Engineer: The target is a protein annotated as Recombination, from unclassified Caudoviricetes.

Target sequence: MKADDPRRYPTYDDATLKRVIDELNGRIVQLQKAKQRAKLPQMQSELHAMRMEYKRREGAAKRAKYNGQHTTNPNEAG

Starting nanobody sequence: QVQLQESGGGLVQPGGSLRLSCSASGSTSSIISMGWYRQALGKQRELVANILLFSAEKYIDSVKGRFTISRDNAKNMVYLQMNSLKPEDTAVYFCNARVYDSSSPSGEEHYWGQGTQVTVSS

This is the structural model for those sequences.
């Protein structure tokens, strides 16, 4: 088994993950303006992966809020 | 808990080149970015270049086209290749790591190396 990938962004809290996403996007824009295209595919892939993780967290939070507000557990009356 | 060790500084003539290296050890899996700052005598420490994650480089204008930052993910190393050096590049160069830290109010901490002197003089 290979050593773990040193990139650990899945462990970031929501605020940090969003901040790093925004920073990465800004640097992609700067490199596009400078026509420095060699690293763009890797950077765009990293950005996509981080955005998908952030969307996953938003969906989980919405489901948790809904479940906390709506319960059909019959035992709760006892 | 990240420890940083710089190497590669020295004395060089104008137009020369140097390659700085920085080795990171400790809890390196939480590193968000690595980079280089410099501090000339009597001046504030300033960013020179950093690399976000593994590929997203950033440089100050005065070094663009002359300096190149790179990172070796497998070795937890970051490098600064400095070409076409000028006397105004003379400074102590510090390696920096910005590290995720859930206990910090900002969500991150900065770690610094001891610095390596770069002197560009005829």
């Amino acid at each position: 088994m290979k050593a773990d990938d040193p990139r650990r962004y899945p462990t970031y809290d929501d605020a940090t993950l969003k901040r790093v996403i925004d920073e990465l996007n800004g640097r992609i824009v700067q490199l596009q303006k400078a026509k420095q295209r060699a690293k763009l595919p890797q950077m765009q892939s990293e950005l996509h992966a981080m955005r998908m993780e952030y969307k996953r967290r938003e969906g989980a939070a919405k489901r948790a809020k809904y479940n906390g507000q709506h319960t059909t557990n019959p035992n709760e009356a006892g | 808990q990240v420890q940083l060790q710089e190497s590669g500084g020295g004395l060089v003539q104008p137009g020369g080149s140097l390659r700085l290296s920085c080795s990171a050890s400790g809890s390196t899996s939480s590193i968000i970015s690595m980079g280089w700052y410099r501090q000339a005598l009597g001046k504030q420490r300033e960013l020179v270049a950093n690399i976000l994650l593994f590929s997203a480089e950033k440089y100050i204008d005065s070094v663009k086209g002359r300096f190149t930052i790179s990172r070796d993910n497998a070795k937890n190393m970051v490098y600064l290749q400095m070409n076409s050096l000028k006397p105004e590049d003379t400074a102590v160069y510090f390696c920096n790591a910005r590290v995720y830290d859930s206990s910090s109010p900002s969500g991150e901490e900065h770690y610094w190396g001891q610095g390596t002197q770069v002197t560009v003089s005829s």

Analyst: None of these binders has been made or tested; all structures and outcomes are predictions.

Engineer: The first variant changes binder Ser29 to Glu and Glu57 to Trp. Ser29, in CDR1, touches target Arg8, while Glu57, in CDR2, forms a salt bridge with target Lys39. Is it worth pursuing for binding?

Analyst: No, it is predicted to bind worse, with no reliable placement on the target. Losing the salt bridge may contribute, but the two changes can't be separated.

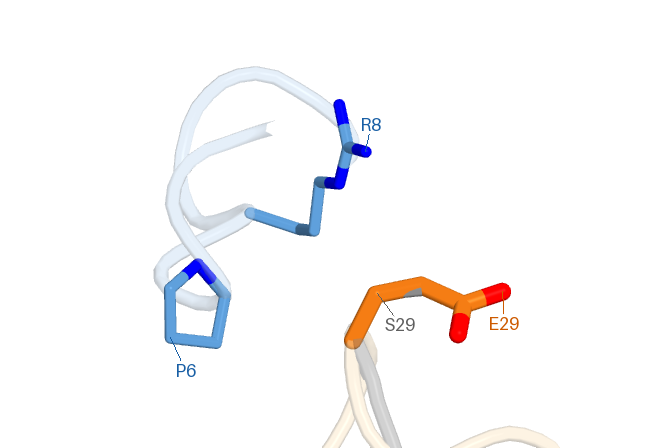
Ser29 to Glu, overlaid on the earlier pose near target Pro6 and Arg8, with the old side chain gray, the new one orange and target residues blue. In every panel, a dashed line is a polar contact in that particular model; the text goes by what most predictions agree on, which may be fewer bonds.

Engineer: In CDR2, Leu53 rests against target Met50, and Ser55 against target Gln42. Label Leu53 to Tyr plus Ser55 to Thr as gain, loss or neutral.

Analyst: Neutral, as modelled. Tyr53 keeps target Met50, adds Arg7 and Val20, and hydrogen-bonds to Tyr12, while Thr55 only grazes the target. The added contacts bring no clear benefit, so neither change is kept.

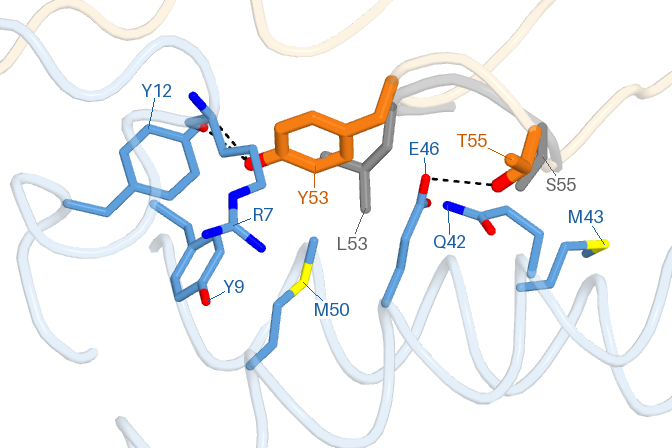
Leu53 to Tyr and Ser55 to Thr, near target Tyr12, Gln42 and Met50.

Engineer: Binder Lys58 lies against target Arg27. Arg98, in CDR3, pairs with target Glu23 but sits near the like-charged Arg19. Tell me whether Lys58 to Gln with Arg98 to Tyr affects binding.

Analyst: It seems to: predicted binding weakens, and the pose is uncertain. Removing the charge that pairs with target Glu23 is one plausible cause.

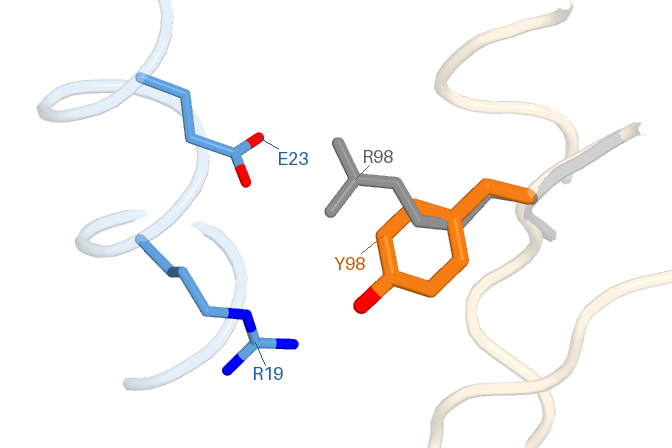
Arg98 to Tyr, overlaid on the earlier pose near target Arg19 and Glu23.

Engineer: Quick check on Phe54 to Val, in CDR2, where the ring contacts target Pro6 and Arg7: gain, loss or wash?

Analyst: A predicted gain, making this the current lead. Val54 only brushes target Gln42 and Glu46, so the contacts don't explain the improvement.

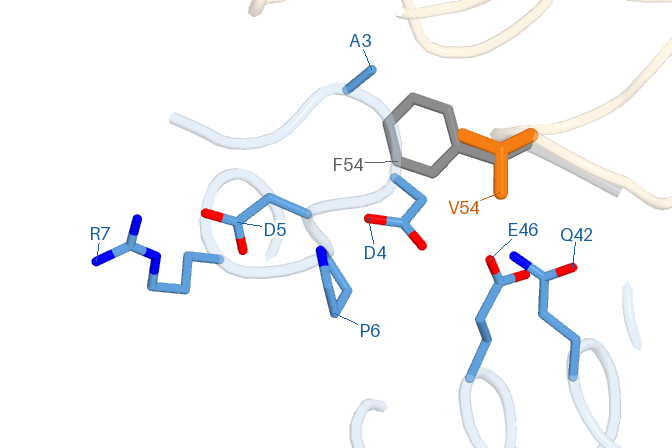
Phe54 to Val, with target Pro6, Arg7, Gln42 and Glu46.

Engineer: Thr28, in CDR1, has no consistent target contact. Does Thr28 to Val impair binding?

Analyst: No, predicted binding is left intact. Binder Leu52 picks up target Val20, but Val28 finds no lasting partner either, which probably explains the indifference. Thr28 stays.

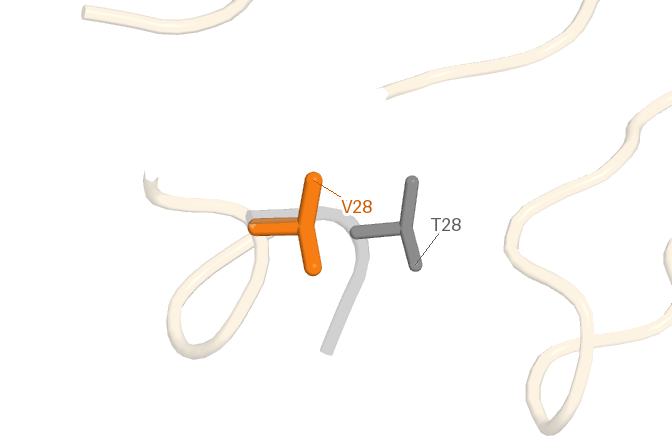
Thr28 to Val, with no target residue close enough to draw.

Engineer: Binder Leu52 sits against target Glu23, Leu24 and Arg27, and Leu53 against target Val20 and Met50. Up, down or flat: binding after Leu52 to Ile and Leu53 to Phe?

Analyst: Down, in the prediction. Ile52 loses target Leu24, although Phe53 adds target Arg7 and binder Asn73 reaches target Pro6. Isoleucine branches nearer the backbone and may fit this helix less well, or the larger ring may be responsible.

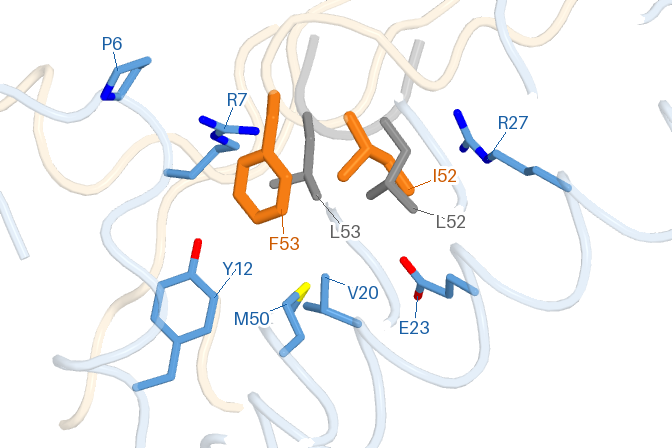
Leu52 to Ile and Leu53 to Phe, near target Val20, Glu23, Arg27 and Met50.

Engineer: Binder Glu57 to Tyr, alone, replaces the partner of target Lys39. Is that variant worth pursuing?

Analyst: No, it is predicted to bind far worse, and no dependable pose emerges. A neutral ring cannot form the salt bridge, which could also explain the earlier variant carrying Trp57.

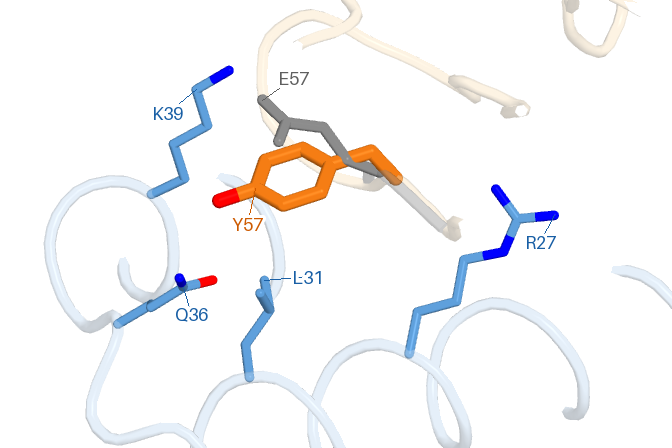
Glu57 to Tyr, overlaid on the earlier pose near target Arg27 and Lys39.

Engineer: Now take binder Arg98 to Tyr by itself, removing the charge beside target Glu23 and Arg19. Label it gain, loss or neutral.

Analyst: A computed loss. Tyr98 skims target Arg19 and the bridge to Glu23 is gone. The binder shifts, gaining some contacts, but its Ala56 leaves target Met43 and its Tyr100 loses target Tyr12 and a hydrogen bond to the Asp13 backbone. The bridge apparently outweighs the nearby repulsion.

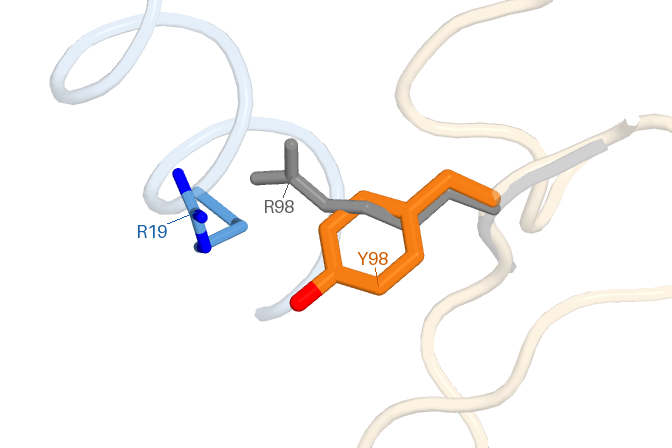
Arg98 to Tyr near target Arg19, with the old binder overlaid on the new pose.

Engineer: Ser30, in CDR1, lightly touches target Arg8, and binder Lys58 puts a positive charge against target Arg27. Tell me whether Ser30 to Arg with Lys58 to Trp affects binding.

Analyst: It seems to: predicted binding improves, and this becomes the current lead. Arg30 bridges to target Asp13 and contacts Thr16, while Trp58 just grazes target Arg27. In the shifted pose, binder Ile32 reaches target Arg19, and binder Tyr100 trades target Tyr12 and the Asp13 hydrogen bond for Ala15 and Arg19. Both the new charge pair and the relieved repulsion may help.

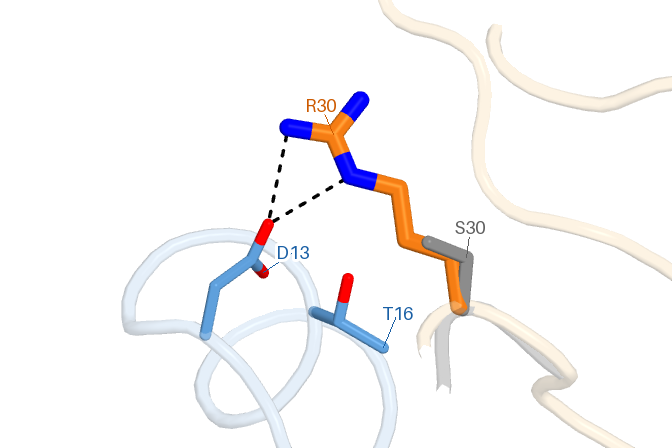
Ser30 to Arg near target Asp13 and Thr16, with the old binder overlaid on the new pose.

Engineer: Binder Ser55 now hydrogen-bonds to target Glu46, and Trp58 brushes target Arg27. Quick check on Ser55 to Thr with Trp58 to Lys: gain, loss or wash?

Analyst: A predicted loss. Thr55 contacts target Gln42 instead, and Lys58 again crowds the positive target Arg27. The pose shifts, breaking binder Arg30's salt bridge. Renewed repulsion may be responsible, though the lost hydrogen bond is also a candidate.

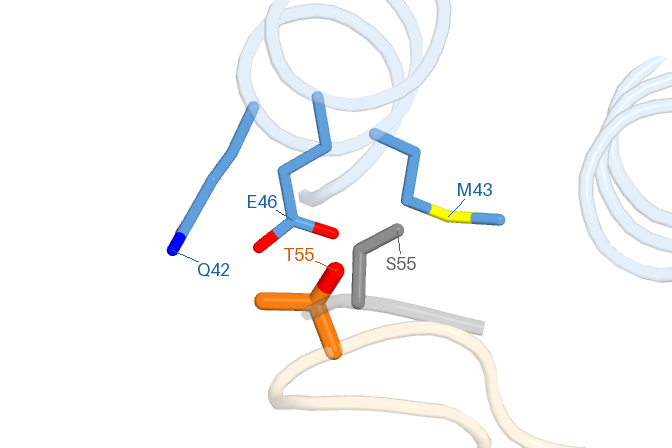
Ser55 to Thr near target Gln42, Met43 and Glu46, with the old binder overlaid on the new pose.

Engineer: In CDR3, Arg98 pairs with target Glu23, and Gly107's backbone hydrogen-bonds to target Arg19. Does Arg98 to Tyr with Gly107 to Ser impair binding?

Analyst: Yes, predicted binding is severely impaired, with no trustworthy placement. That fits the earlier losses with Tyr98, though serine might also disturb the loop's backbone.

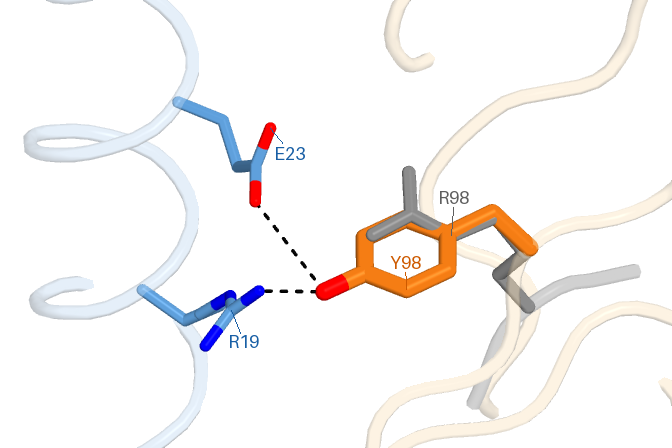
Arg98 to Tyr, with target Arg19 and Glu23.

Engineer: Binder Ser55 to Thr, alone, alters the side chain bonded to target Glu46. Is binding up, down or flat?

Analyst: Flat, as computed, so Ser55 stays. Thr55 makes only faint contact with target Met43 and Glu46. The hydrogen bond seems dispensable here, which points to Lys58 as the likelier problem when these two changes come together.

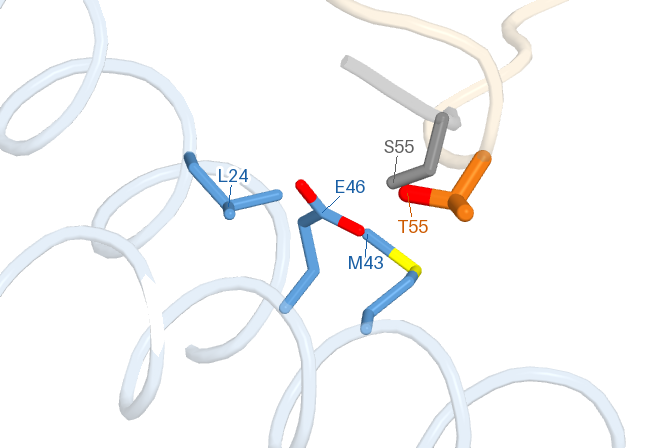
Ser55 to Thr, with target Leu24, Met43 and Glu46.

Engineer: Binder Leu53 now only skims target Tyr12, while Val54 rests on target Glu46 and Met50. Is Leu53 to Gly with Val54 to Tyr worth pursuing?

Analyst: Yes, it is predicted to bind better and becomes the current lead. Tyr54 nestles against target Tyr9, Tyr12 and Glu46, hydrogen-bonding to Thr11 and, through its own backbone, to Glu46. Binder Ser29 gains target Tyr12 and a backbone-to-backbone bond with Asp13, and binder Ser55 reaches target Met43. Gly53 makes little contact but may give the ring room to settle; neither change is isolated.

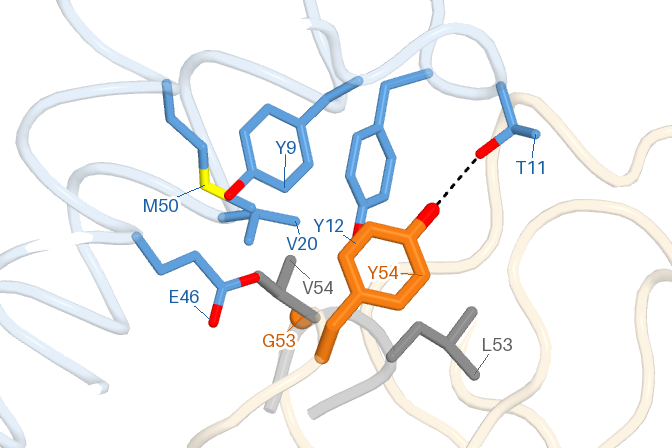
Leu53 to Gly and Val54 to Tyr, near target Tyr9, Thr11, Tyr12 and Glu46.

Engineer: Binder Gly53 to Leu with Tyr54 to Lys replaces both that lightly touching glycine and the ring against target Tyr9 and Tyr12. Label it gain, loss or neutral.

Analyst: A modelled loss. Leu53 contacts target Val20, Glu46 and Met50, but Lys54 keeps only the backbone bond to target Glu46, and binder Ser29 loses its new contacts. Lysine probably cannot replace the ring's fit against the target loop, though Leu53 may contribute.

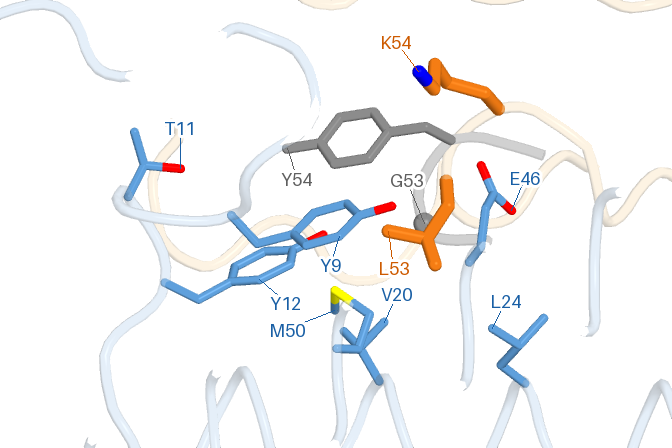
Gly53 to Leu and Tyr54 to Lys, near target Tyr9, Tyr12, Glu46 and Met50.

Engineer: Binder Ser29 engages target Tyr12 and Asp13, while Gly53 brushes target Tyr12, Val20, Glu46 and Met50. Tell me whether Ser29 to Ala with Gly53 to Asp affects binding.

Analyst: It seems to: predicted binding weakens sharply, and the pose is unresolved. Aspartate may be putting a negative charge into a tight, partly hydrophobic space beside target Glu46, but Ala29's share is unknown.

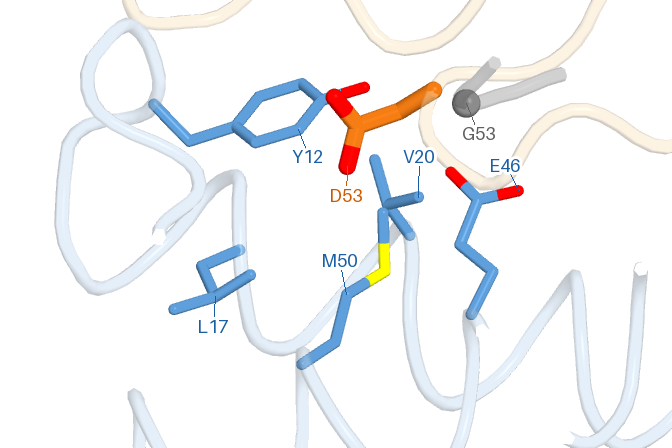
Gly53 to Asp, overlaid on the earlier pose near target Tyr12, Val20, Glu46 and Met50.

Engineer: Ile32, in CDR1, contacts target Arg19 and Val20. Tyr100, in CDR3, covers target Ala15, Thr16 and Arg19. Quick check on Ile32 to Val with Tyr100 to Met: gain, loss or wash?

Analyst: A predicted wash, so neither is kept. Both retain their partners, suggesting that general hydrophobic coverage suffices here. Binder Ser29 gains a backbone bond to target Thr16, while binder Arg30 loses its salt bridge.

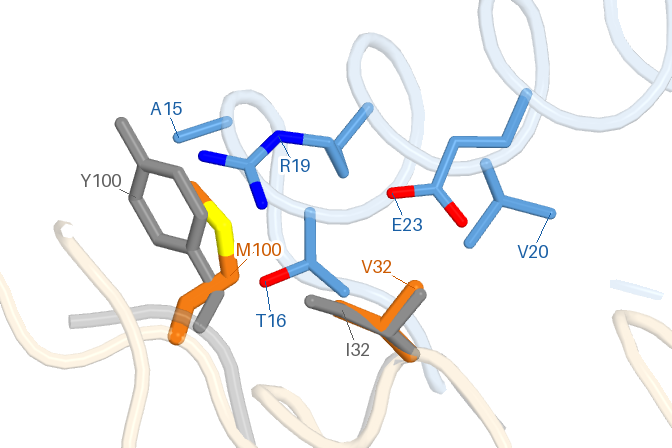
Ile32 to Val and Tyr100 to Met, near target Ala15, Thr16, Arg19 and Val20.

Engineer: Binder Leu52 lies along target Val20, Glu23, Leu24 and Arg27, and Tyr54 meets target Tyr9, Thr11, Tyr12 and Glu46. Does Leu52 to Pro with Tyr54 to Glu impair binding?

Analyst: Yes, greatly, in the prediction, leaving no reliable pose. Proline could distort CDR2, while glutamate removes the ring and could repel target Glu46. Either might be enough.

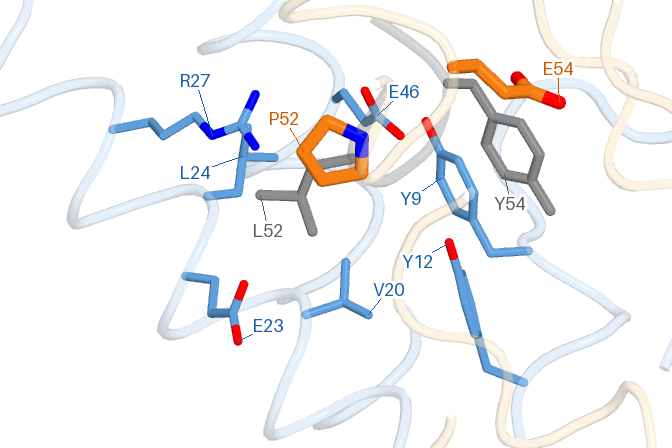
Leu52 to Pro and Tyr54 to Glu, overlaid on the earlier pose near target Tyr9, Tyr12, Leu24 and Glu46.

Engineer: Glu108, in CDR3, bridges to target Arg19 but lies near the like-charged Glu23. Up, down or flat: binding after Glu108 to Asp?

Analyst: Flat, as predicted, so Glu108 stays. Asp108 keeps the bridge without approaching target Glu23, suggesting that charge matters more than length.

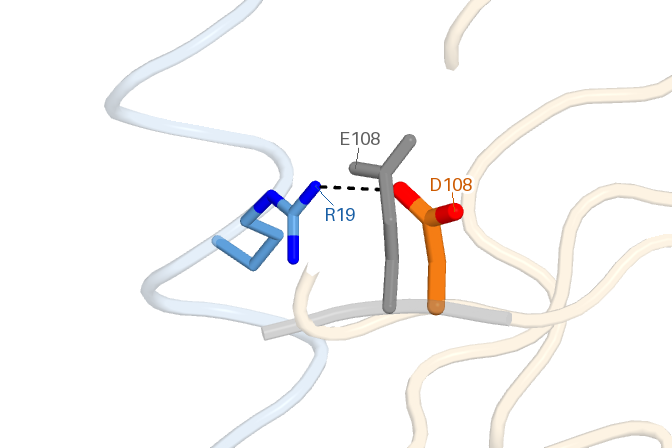
Glu108 to Asp, with target Arg19.

Engineer: Which design comes out best overall?

Analyst: The one carrying Ser30 to Arg, Leu53 to Gly, Phe54 to Tyr and Lys58 to Trp. It is predicted to bind far better than the start, with moderate confidence in its interface.

Final sequence: QVQLQESGGGLVQPGGSLRLSCSASGSTSRIISMGWYRQALGKQRELVANILGYSAEWYIDSVKGRFTISRDNAKNMVYLQMNSLKPEDTAVYFCNARVYDSSSPSGEEHYWGQGTQVTVSS

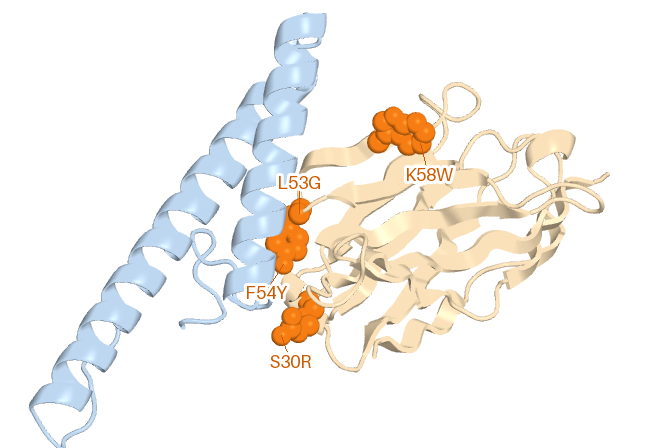
The final complex, with the target pale blue, the binder pale orange and side chains that differ from the start as orange spheres.

Engineer: What does this target want from a binder?

Analyst: The predictions favor matched charges along its helices: binder Glu57 for target Lys39, Arg98 for target Glu23, and either acid at 108 for target Arg19. The first two have the clearest support from single changes. They also favor Arg30 near target Asp13 together with uncharged Trp58 beside target Arg27, although Arg30's bridge can disappear without a clear cost.

In CDR2, they favor Leu52 against the target helix and tiny Gly53 beside Tyr54, whose ring and hydroxyl suit the target's Tyr9 to Tyr12 loop. Binder Asn50 and the Ala56 backbone hydrogen-bond to target Arg27, though neither is varied. Binder positions 32 and 100 tolerate the hydrophobic alternatives tried, and 55 accepts serine or threonine.

The predictions argue against aromatic replacements at binder positions 57 and 98. Less certainly, since these come from paired changes, they disfavor lysine at 54 or 58, acids at 53 or 54, and isoleucine or proline at 52.